The site posed a problem of mixed chemistry: a binder had to satisfy the backbone hydrogen bonds of an exposed strand edge, cover the aromatic and aliphatic side chains around it, and accommodate charges of both signs at the rim. The target was a 2OG-Fe(II) oxygenase from Bacteroidota, or possibly one domain of it.

Target sequence: MIKGVRNNERVLYKDQAYATFIWERLKNFAPEGKDSRNASGVNELFRFYKYSTGQRFKMHKDGSFERNRFEASQYTFMIYLNEAYTGGETIFASGEVIRPETGTALVFHHPLRHEGSMLTAGVKYVLRTDIMYK

The starting design was a 65-residue minibinder whose first strand paired with that edge, while a second strand, two helices and several loops met the surrounding surface.

Starting sequence: RRLRRSDGDVILKLVIDADGADIRPYEFGSDRRARRRRAAASAPSRRAAFRSLSGLRRLFEELFR

Predicted starting complex, target first:
Amino acid sequence: MIKGVRNNERVLYKDQAYATFIWERLKNFAPEGKDSRNASGVNELFRFYKYSTGQRFKMHKDGSFERNRFEASQYTFMIYLNEAYTGGETIFASGEVIRPETGTALVFHHPLRHEGSMLTAGVKYVLRTDIMYK
Amino acid sequence: RRLRRSDGDVILKLVIDADGADIRPYEFGSDRRARRRRAAASAPSRRAAFRSLSGLRRLFEELFR
């Protein structure tokens, strides 16, 4: 983890049953792998992010989760769990700005640079995991 | 159907039903209120719901304590 990039809070939550549940609904949307690999599942290690007023996640690329030398993630999957706050947009370096709405989810390639803009009021909750490729 | 591309990559935008039972494409061009009403009014999925969005948030809040 790169220190100084974020000052929000994170909790890790491992749940294979939920990862399988999501995969069964997500697999028809999963992008083709960048190296002729196929989407194979959802990473069971979920990241819950909480932003309080004054917190943000600076411009960055997501890291790959490497399970072994044959299986690693290539795409981020994240869900906005709430929306009643000010600030907290997801802003991509390309200029795309996503205003969070409860239940909206994003899928994007890990190296796509993005930030979570500073919260100026309220609290923001996000669930994040990865799409796995092999 | 997809958001602006950067370096040839695509950002997909999807919707998770409030009861957590299904995942669908995001409907561009409709207002937020109309999208939420349609999501809330969806017929129950034949697949069993695992965790609602509010349930996930409560779980997270508990884990943070």

All structures and binding effects described here came from calculation, not measurement. At each step, a script made swaps in the baseline, meaning the best design so far. Swapped residues always belonged to the binder.

Step 1 put tyrosine in place of Arg24, which grazed target Phe29 from the second strand, and methionine in place of Arg57, which rested on target Tyr125 from the second helix. Computed binding went down. Met57 reached target Leu81 as well as Tyr125, but Tyr24 found no lasting partner, and binder Tyr26 lost its packing against target Thr104. Either swap could have been responsible.

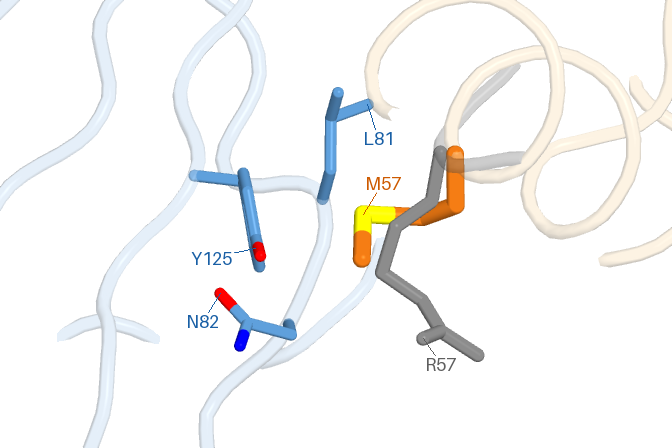
Methionine in place of binder Arg57, with the old side chain gray, the new one orange, and target Leu81, Asn82 and Tyr125 blue. Each close-up shows one of several predicted models, with close polar atoms joined by dashes; the text follows the consensus of the predictions, so the two can differ.

Step 2 repeated methionine in place of Arg57, now with valine in place of Leu3, a loop residue lying against target Glu96. Computed binding held about level, and the baseline stayed. Val3 made no steady contact, while Met57 touched target Leu81, Asn82 and Tyr125. This cast suspicion on Tyr24 for the earlier drop, although the present swaps might have offset each other.

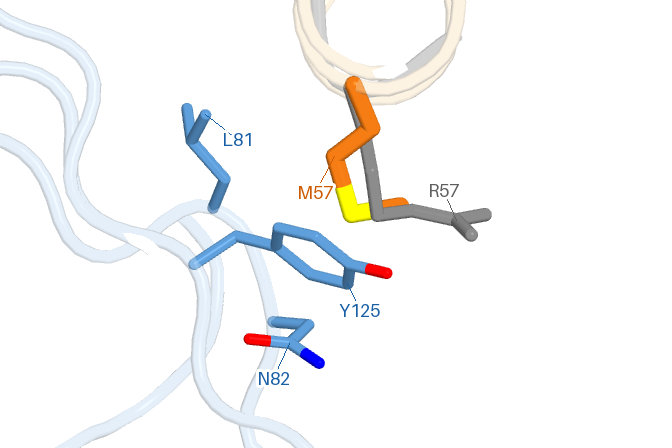
Methionine in place of binder Arg57, beside target Leu81, Asn82 and Tyr125.

Step 3 changed loop positions, with methionine in place of Ile11, which sat against target Phe92, Glu96 and Leu112, and tyrosine in place of Arg35, which formed a salt bridge with target Glu101. The calculation disfavored the pair. Met11 exchanged target Leu112 for Phe108, and the uncharged Tyr35 gave up the bridge. Altered packing, lost charge pairing or both may have mattered.

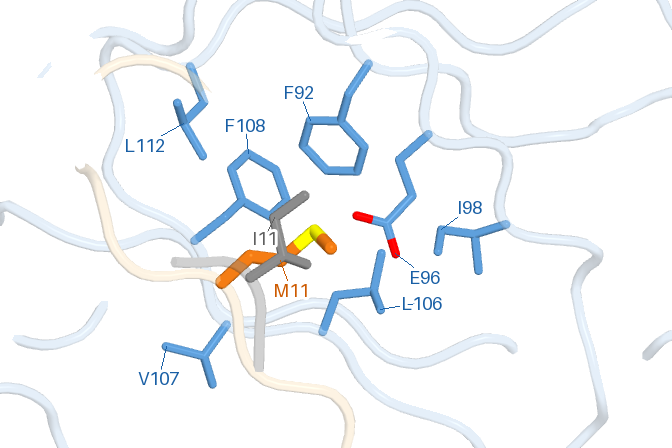
Methionine in place of binder Ile11, among target residues including Phe92, Glu96, Phe108 and Leu112.

Step 4 introduced glutamate in place of Val10, a loop residue that skimmed target Val107, Phe108 and His109, and leucine in place of Ala21, whose second-strand backbone hydrogen-bonded to target Arg25. Computed binding went up, and both swaps entered the baseline. Glu10 formed a salt bridge with target Lys34 and touched Leu112, while Leu21 lay against target Phe21. Target Arg25 now engaged the binder's Gly20 backbone and Asp22 carboxylate. Covering an aromatic ring with a larger nonpolar side chain plausibly helped, but this step did not separate the swaps.

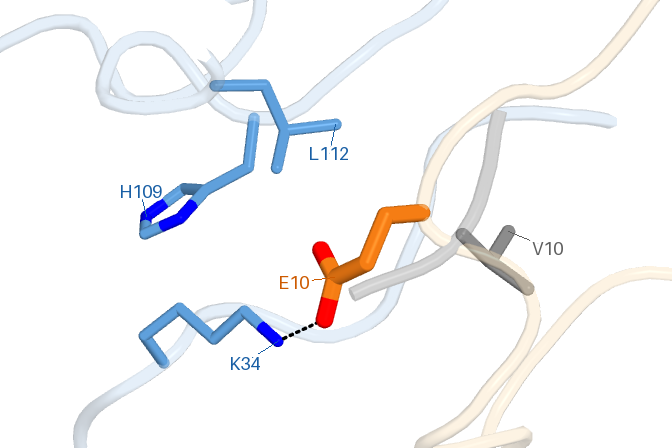
Glutamate in place of binder Val10, near target Lys34, His109 and Leu112.

Step 5 tried leucine in place of Lys13, which leaned on target Leu106 from the first strand. The calculation showed no clear preference, so lysine remained. Leu13 kept the same contact, suggesting that the hydrocarbon stem of lysine already supplied the packing available there.

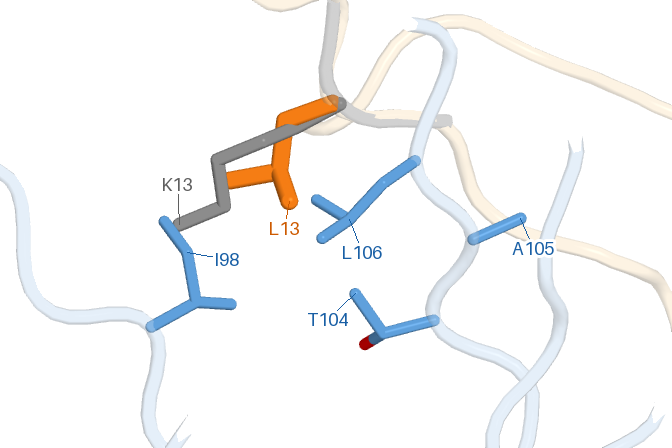
Leucine in place of binder Lys13, with target Ile98, Thr104, Ala105 and Leu106.

Step 6 placed glutamate in place of Arg57, which by then contacted target Leu81, Asn82 and Tyr125. This charge reversal was favored by the calculation and became the baseline. Glu57 retained only target Tyr125, but binder Leu53 gained target Gly103, and binder Phe60 shifted from target Tyr49 and Lys50 to Val126 and Leu127. The benefit may have come from reseating the helix or reducing repulsion within an arginine-rich binder, since Glu57 formed no salt bridge with the target.

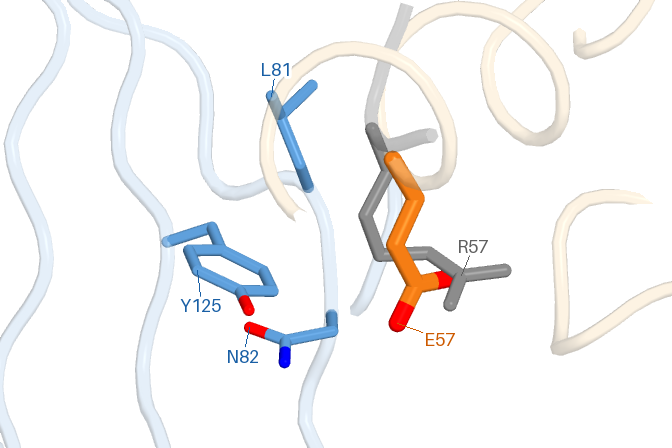
Glutamate in place of binder Arg57, beside target Leu81, Asn82 and Tyr125.

Step 7 set glutamate in place of Arg36, a loop residue with no stable target contact in this baseline. Computed binding went down sharply. Glu36 also lacked a partner, and binder Arg32 lost its salt bridge with target Glu101. An added acid may have been unwelcome near the target's acidic rim, but the contacts did not explain so large a loss.

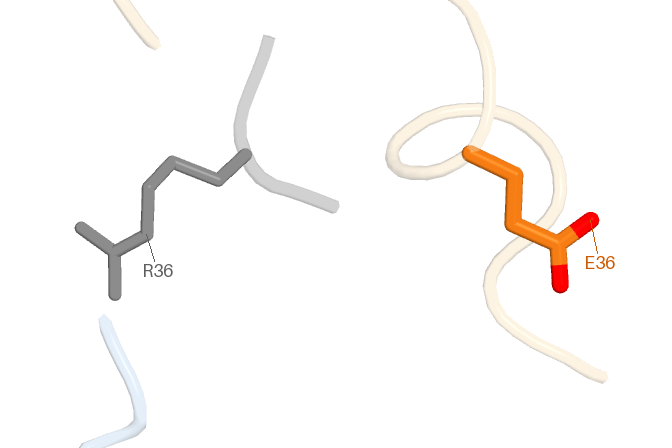
Glutamate in place of binder Arg36, with the old binder laid onto the new pose and no target residue close enough to draw.

Step 8 combined glutamine in place of Leu14 with valine in place of Ile23. Leu14, on the first strand, touched target Phe29 and paired through its backbone with target Ala105; Ile23, on the second, rested on target Arg25, Leu26 and Phe29. The variant was strongly disfavored by the calculation. No reliable bound arrangement emerged. Adding polarity and removing bulk probably undermined the nonpolar cluster around target Phe29, though each swap's share was unknown.

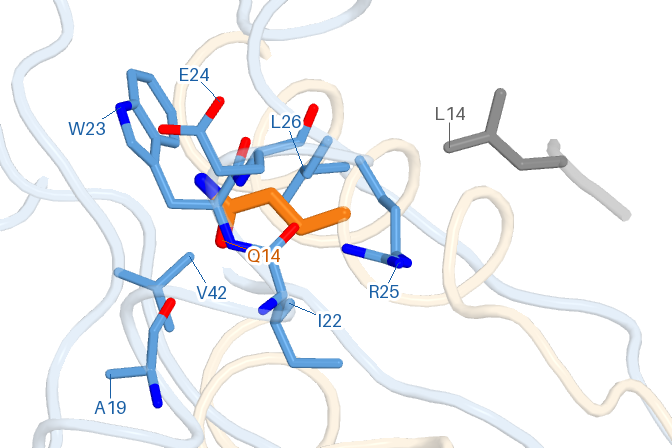
Glutamine in place of binder Leu14, with the variant laid onto the earlier pose and target residues including Ile22, Trp23, Arg25 and Leu26.

Step 9 used arginine in place of Ile23, within that same cluster, and phenylalanine in place of Leu56, which met target Leu81 from the second helix. Computed binding fell steeply, and the binder could not be placed with confidence. A positive charge beside target Arg25 could have been repelled, and a rigid ring could have crowded the helix, but neither effect was isolated.

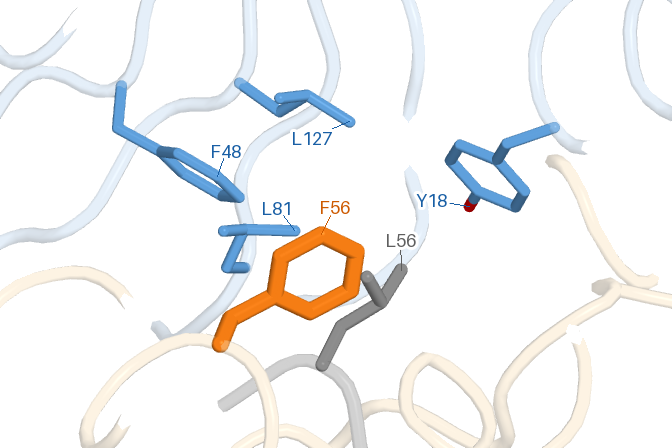
Phenylalanine in place of binder Leu56, among target Tyr18, Phe48, Leu81 and Leu127.

Step 10 restored valine in place of Glu10, which now only brushed target Val107, Phe108, His109 and Leu112. Computed binding was essentially unchanged, and glutamate stayed. Valine made the same faint contacts. Position 10 thus seemed to contribute little here, pointing to Leu21 as the likelier source of the gain in step 4.

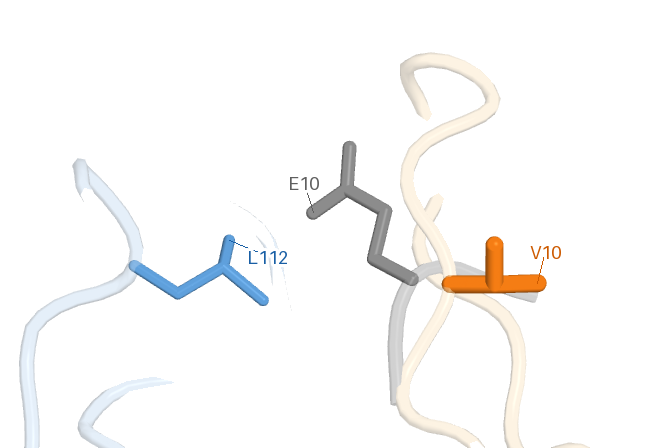
Valine in place of binder Glu10, next to target Leu112.

Step 11 tested isoleucine in place of Leu56, the neighbor of target Leu81. The calculation disfavored it. Ile56 added target Phe48, but binder Leu53 left target Gly103, and binder Phe60 slipped from target Leu127 back to Tyr49 and Lys50. Branching next to the backbone, which suits helices less well, may have partly undone the seating reached in step 6.

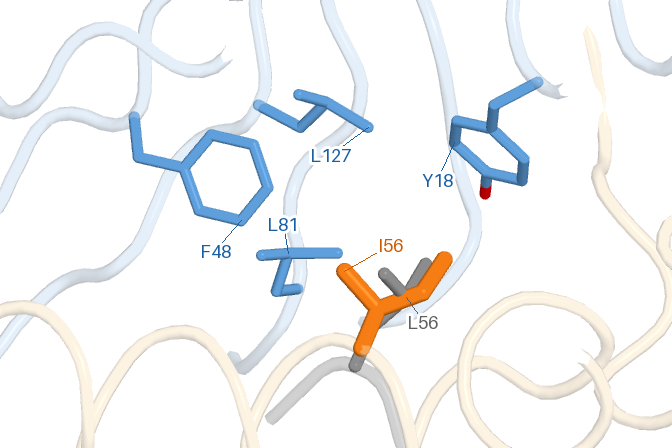
Isoleucine in place of binder Leu56, among target Tyr18, Phe48, Leu81 and Leu127.

Step 12 altered the second helix with glutamine in place of Glu61, which touched target Tyr125, and tyrosine in place of Phe64, which spanned target Glu9 to Val11 and Phe48 to Lys50. Computed binding went down. Gln61 hydrogen-bonded to target Tyr125 and Tyr64 to target Glu9, yet the ring lost target Arg10, Phe48 and Tyr49. The new polar bonds, which compete with water, may not have repaid the lost packing.

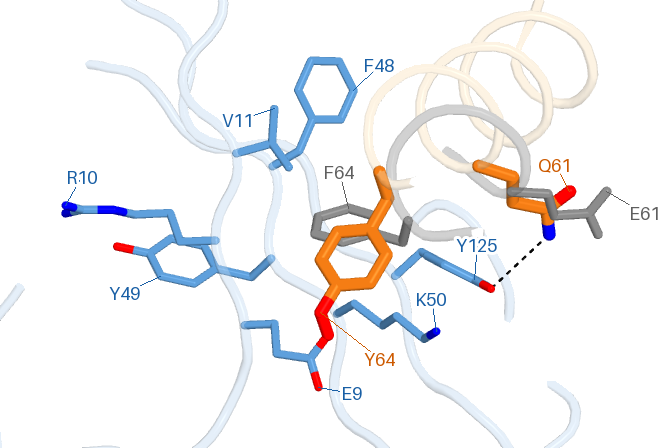
Tyrosine in place of binder Phe64 and glutamine in place of Glu61, with target residues including Glu9, Val11, Phe48, Lys50 and Tyr125.

Step 13 put lysine in place of Arg35, by then only in glancing contact with target Thr102. Computed binding hardly moved, and arginine was retained. Lys35 had no persistent partner, so exchanging one positive side chain for another apparently mattered little at this peripheral position.

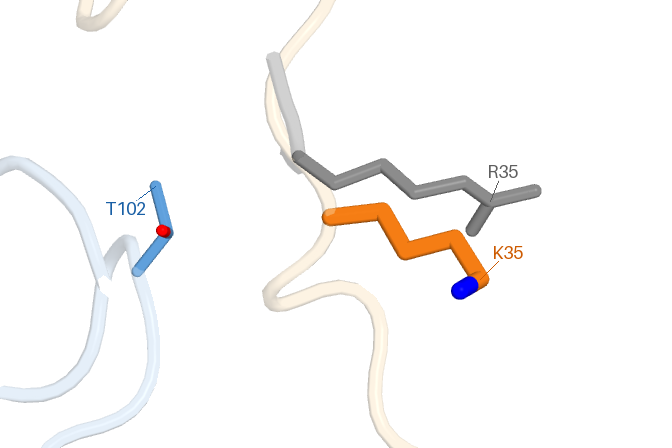
Lysine in place of binder Arg35, near target Thr102.

Step 14 paired proline in place of Asp22, the second strand's salt-bridge partner for target Arg25, with glutamate in place of Arg47, a first-helix residue then without a steady contact. The calculation heavily disfavored this design and gave no trustworthy complex. Proline removed both a carboxylate and a backbone hydrogen-bond donor, and so may have disrupted the strand, though the charge reversal could also have contributed.

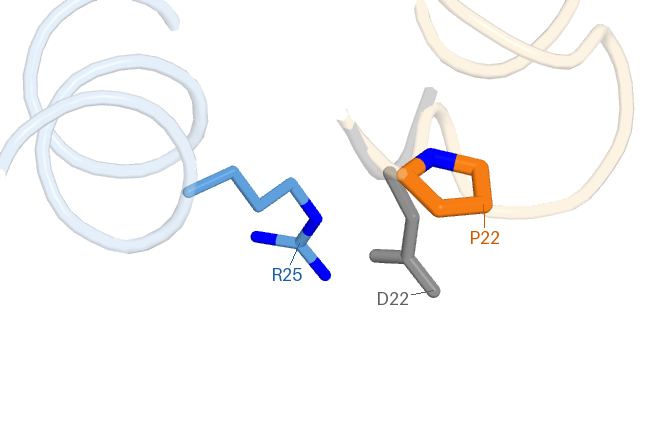
Proline in place of binder Asp22, beside target Arg25.

Step 15 brought phenylalanine in place of Arg4, a loop residue with no regular target partner, and aspartate in place of Glu57, which lay on target Tyr125. Computed binding dropped far below the baseline. Phe4 reached target Ile98, but the shorter Asp57 merely grazed target Leu81. Binder Ile16 also lost packing against target Gly103 and Ala105, and binder Asp22 lost its salt bridge. Either a repositioned loop or aspartate's poorer fit in a helix might have shifted the interface.

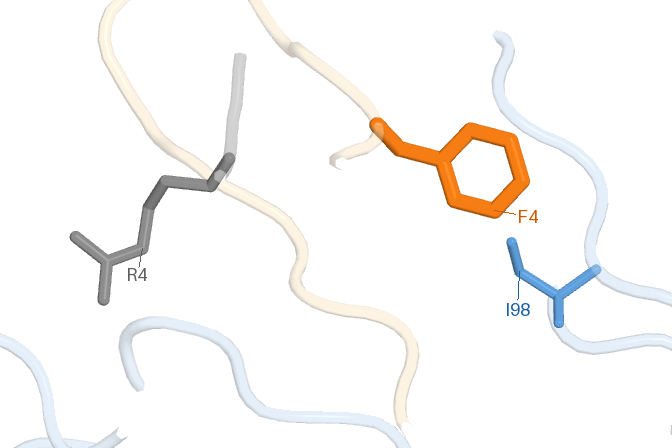
Phenylalanine in place of binder Arg4, near target Ile98, with the old binder laid onto the new pose.

Step 16 joined leucine in place of the unengaged Arg4 with isoleucine in place of Leu21, which covered target Phe21. The pair was strongly disfavored by the calculation. Leu4 met target Glu96, whereas Ile21 scarcely reached target Phe21 and Arg25, and binder Asp22 again lost its bridge. Poorer packing at position 21 was a plausible cause, but both variants lacking Arg4 had fared badly, so its removal could not be excluded.

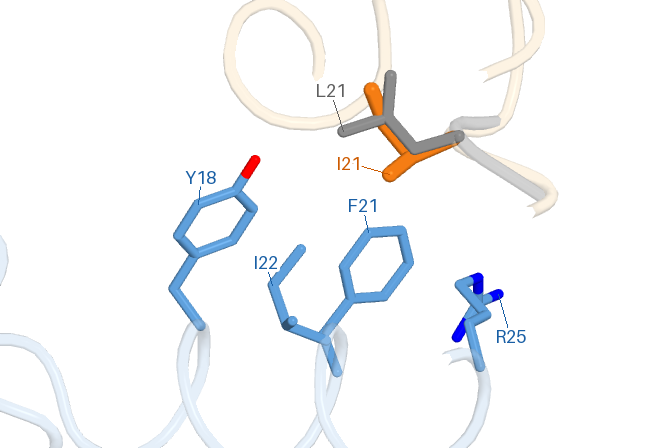
Isoleucine in place of binder Leu21, with target Tyr18, Phe21, Ile22 and Arg25.

Step 17 introduced leucine in place of Pro25, which sat on target Phe29 from the second strand, and tyrosine in place of Phe64, which bridged the target strands bearing Val11 and Phe48. Computed binding went down by a wide margin, leaving no dependable pose. Tyr64 had accompanied a smaller loss in step 12, so losing proline's compact, rigid ring may have added to the damage.

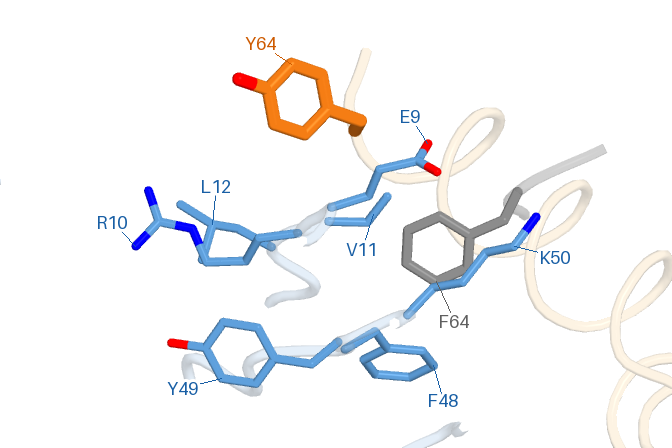
Tyrosine in place of binder Phe64, with the variant laid onto the earlier pose and target residues including Glu9, Val11, Phe48 and Lys50.

Step 18 tried arginine in place of Val15, which lightly touched target Gly103 from the first strand, and tyrosine in place of Arg51, which rested on target Phe21 from the first helix. Computed binding went up, and both swaps were kept. Arg15 remained marginal, while Tyr51 contacted target Tyr18 and Phe21. Binder Arg47 gained a hydrogen bond to target Tyr13 and a salt bridge with target Asp15, and binder Ile23 reached target Phe77. Aromatic packing by Tyr51 offered the more direct explanation, although neither swap was tested alone.

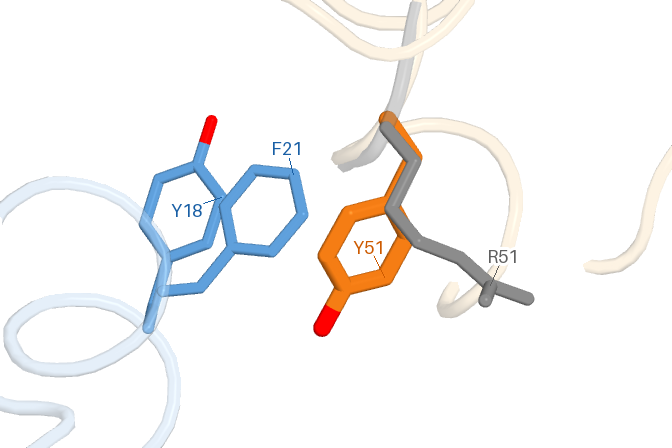
Tyrosine in place of binder Arg51, beside target Tyr18 and Phe21.

That design was the best overall, with computed binding far above the start and a confidently predicted interface. It carried Glu10, Arg15, Leu21, Tyr51 and Glu57.

Final sequence: RRLRRSDGDEILKLRIDADGLDIRPYEFGSDRRARRRRAAASAPSRRAAFYSLSGLERLFEELFR

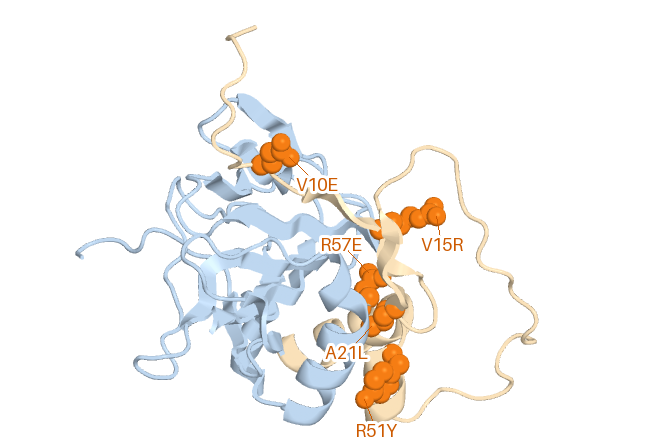
The whole final complex, with the target pale blue, the binder pale orange, and side chains that differ from the start as orange spheres.

Taken together, the predictions favored a binder whose Leu12, Leu14 and Ile16 paired through the backbone with target Val107, Ala105 and Gly103, and whose nonpolar Leu14, Ile23 and Pro25 gathered around target Phe29. The preferred design covered target Phe21 and Tyr18 with leucine at 21 and aromatic rings at 50 and 51, supported by charge pairs from binder Asp22 to target Arg25 and from binder Arg47 to target Asp15. Along the second helix, it had leucine at 56, glutamate at 57, and phenylalanines at 60 and 64 over the target surface around Phe48 and Tyr125. Binder positions 10, 13 and 35 tolerated the single swaps tried there.

The predictions argued most directly against glutamate at binder position 36 and isoleucine at 56. With less certainty, because the swaps came in pairs, they also argued against polar or reshaped side chains around target Phe29, proline at 22, isoleucine at 21, aspartate at 57, tyrosine at 64 and nonpolar replacements for Arg4.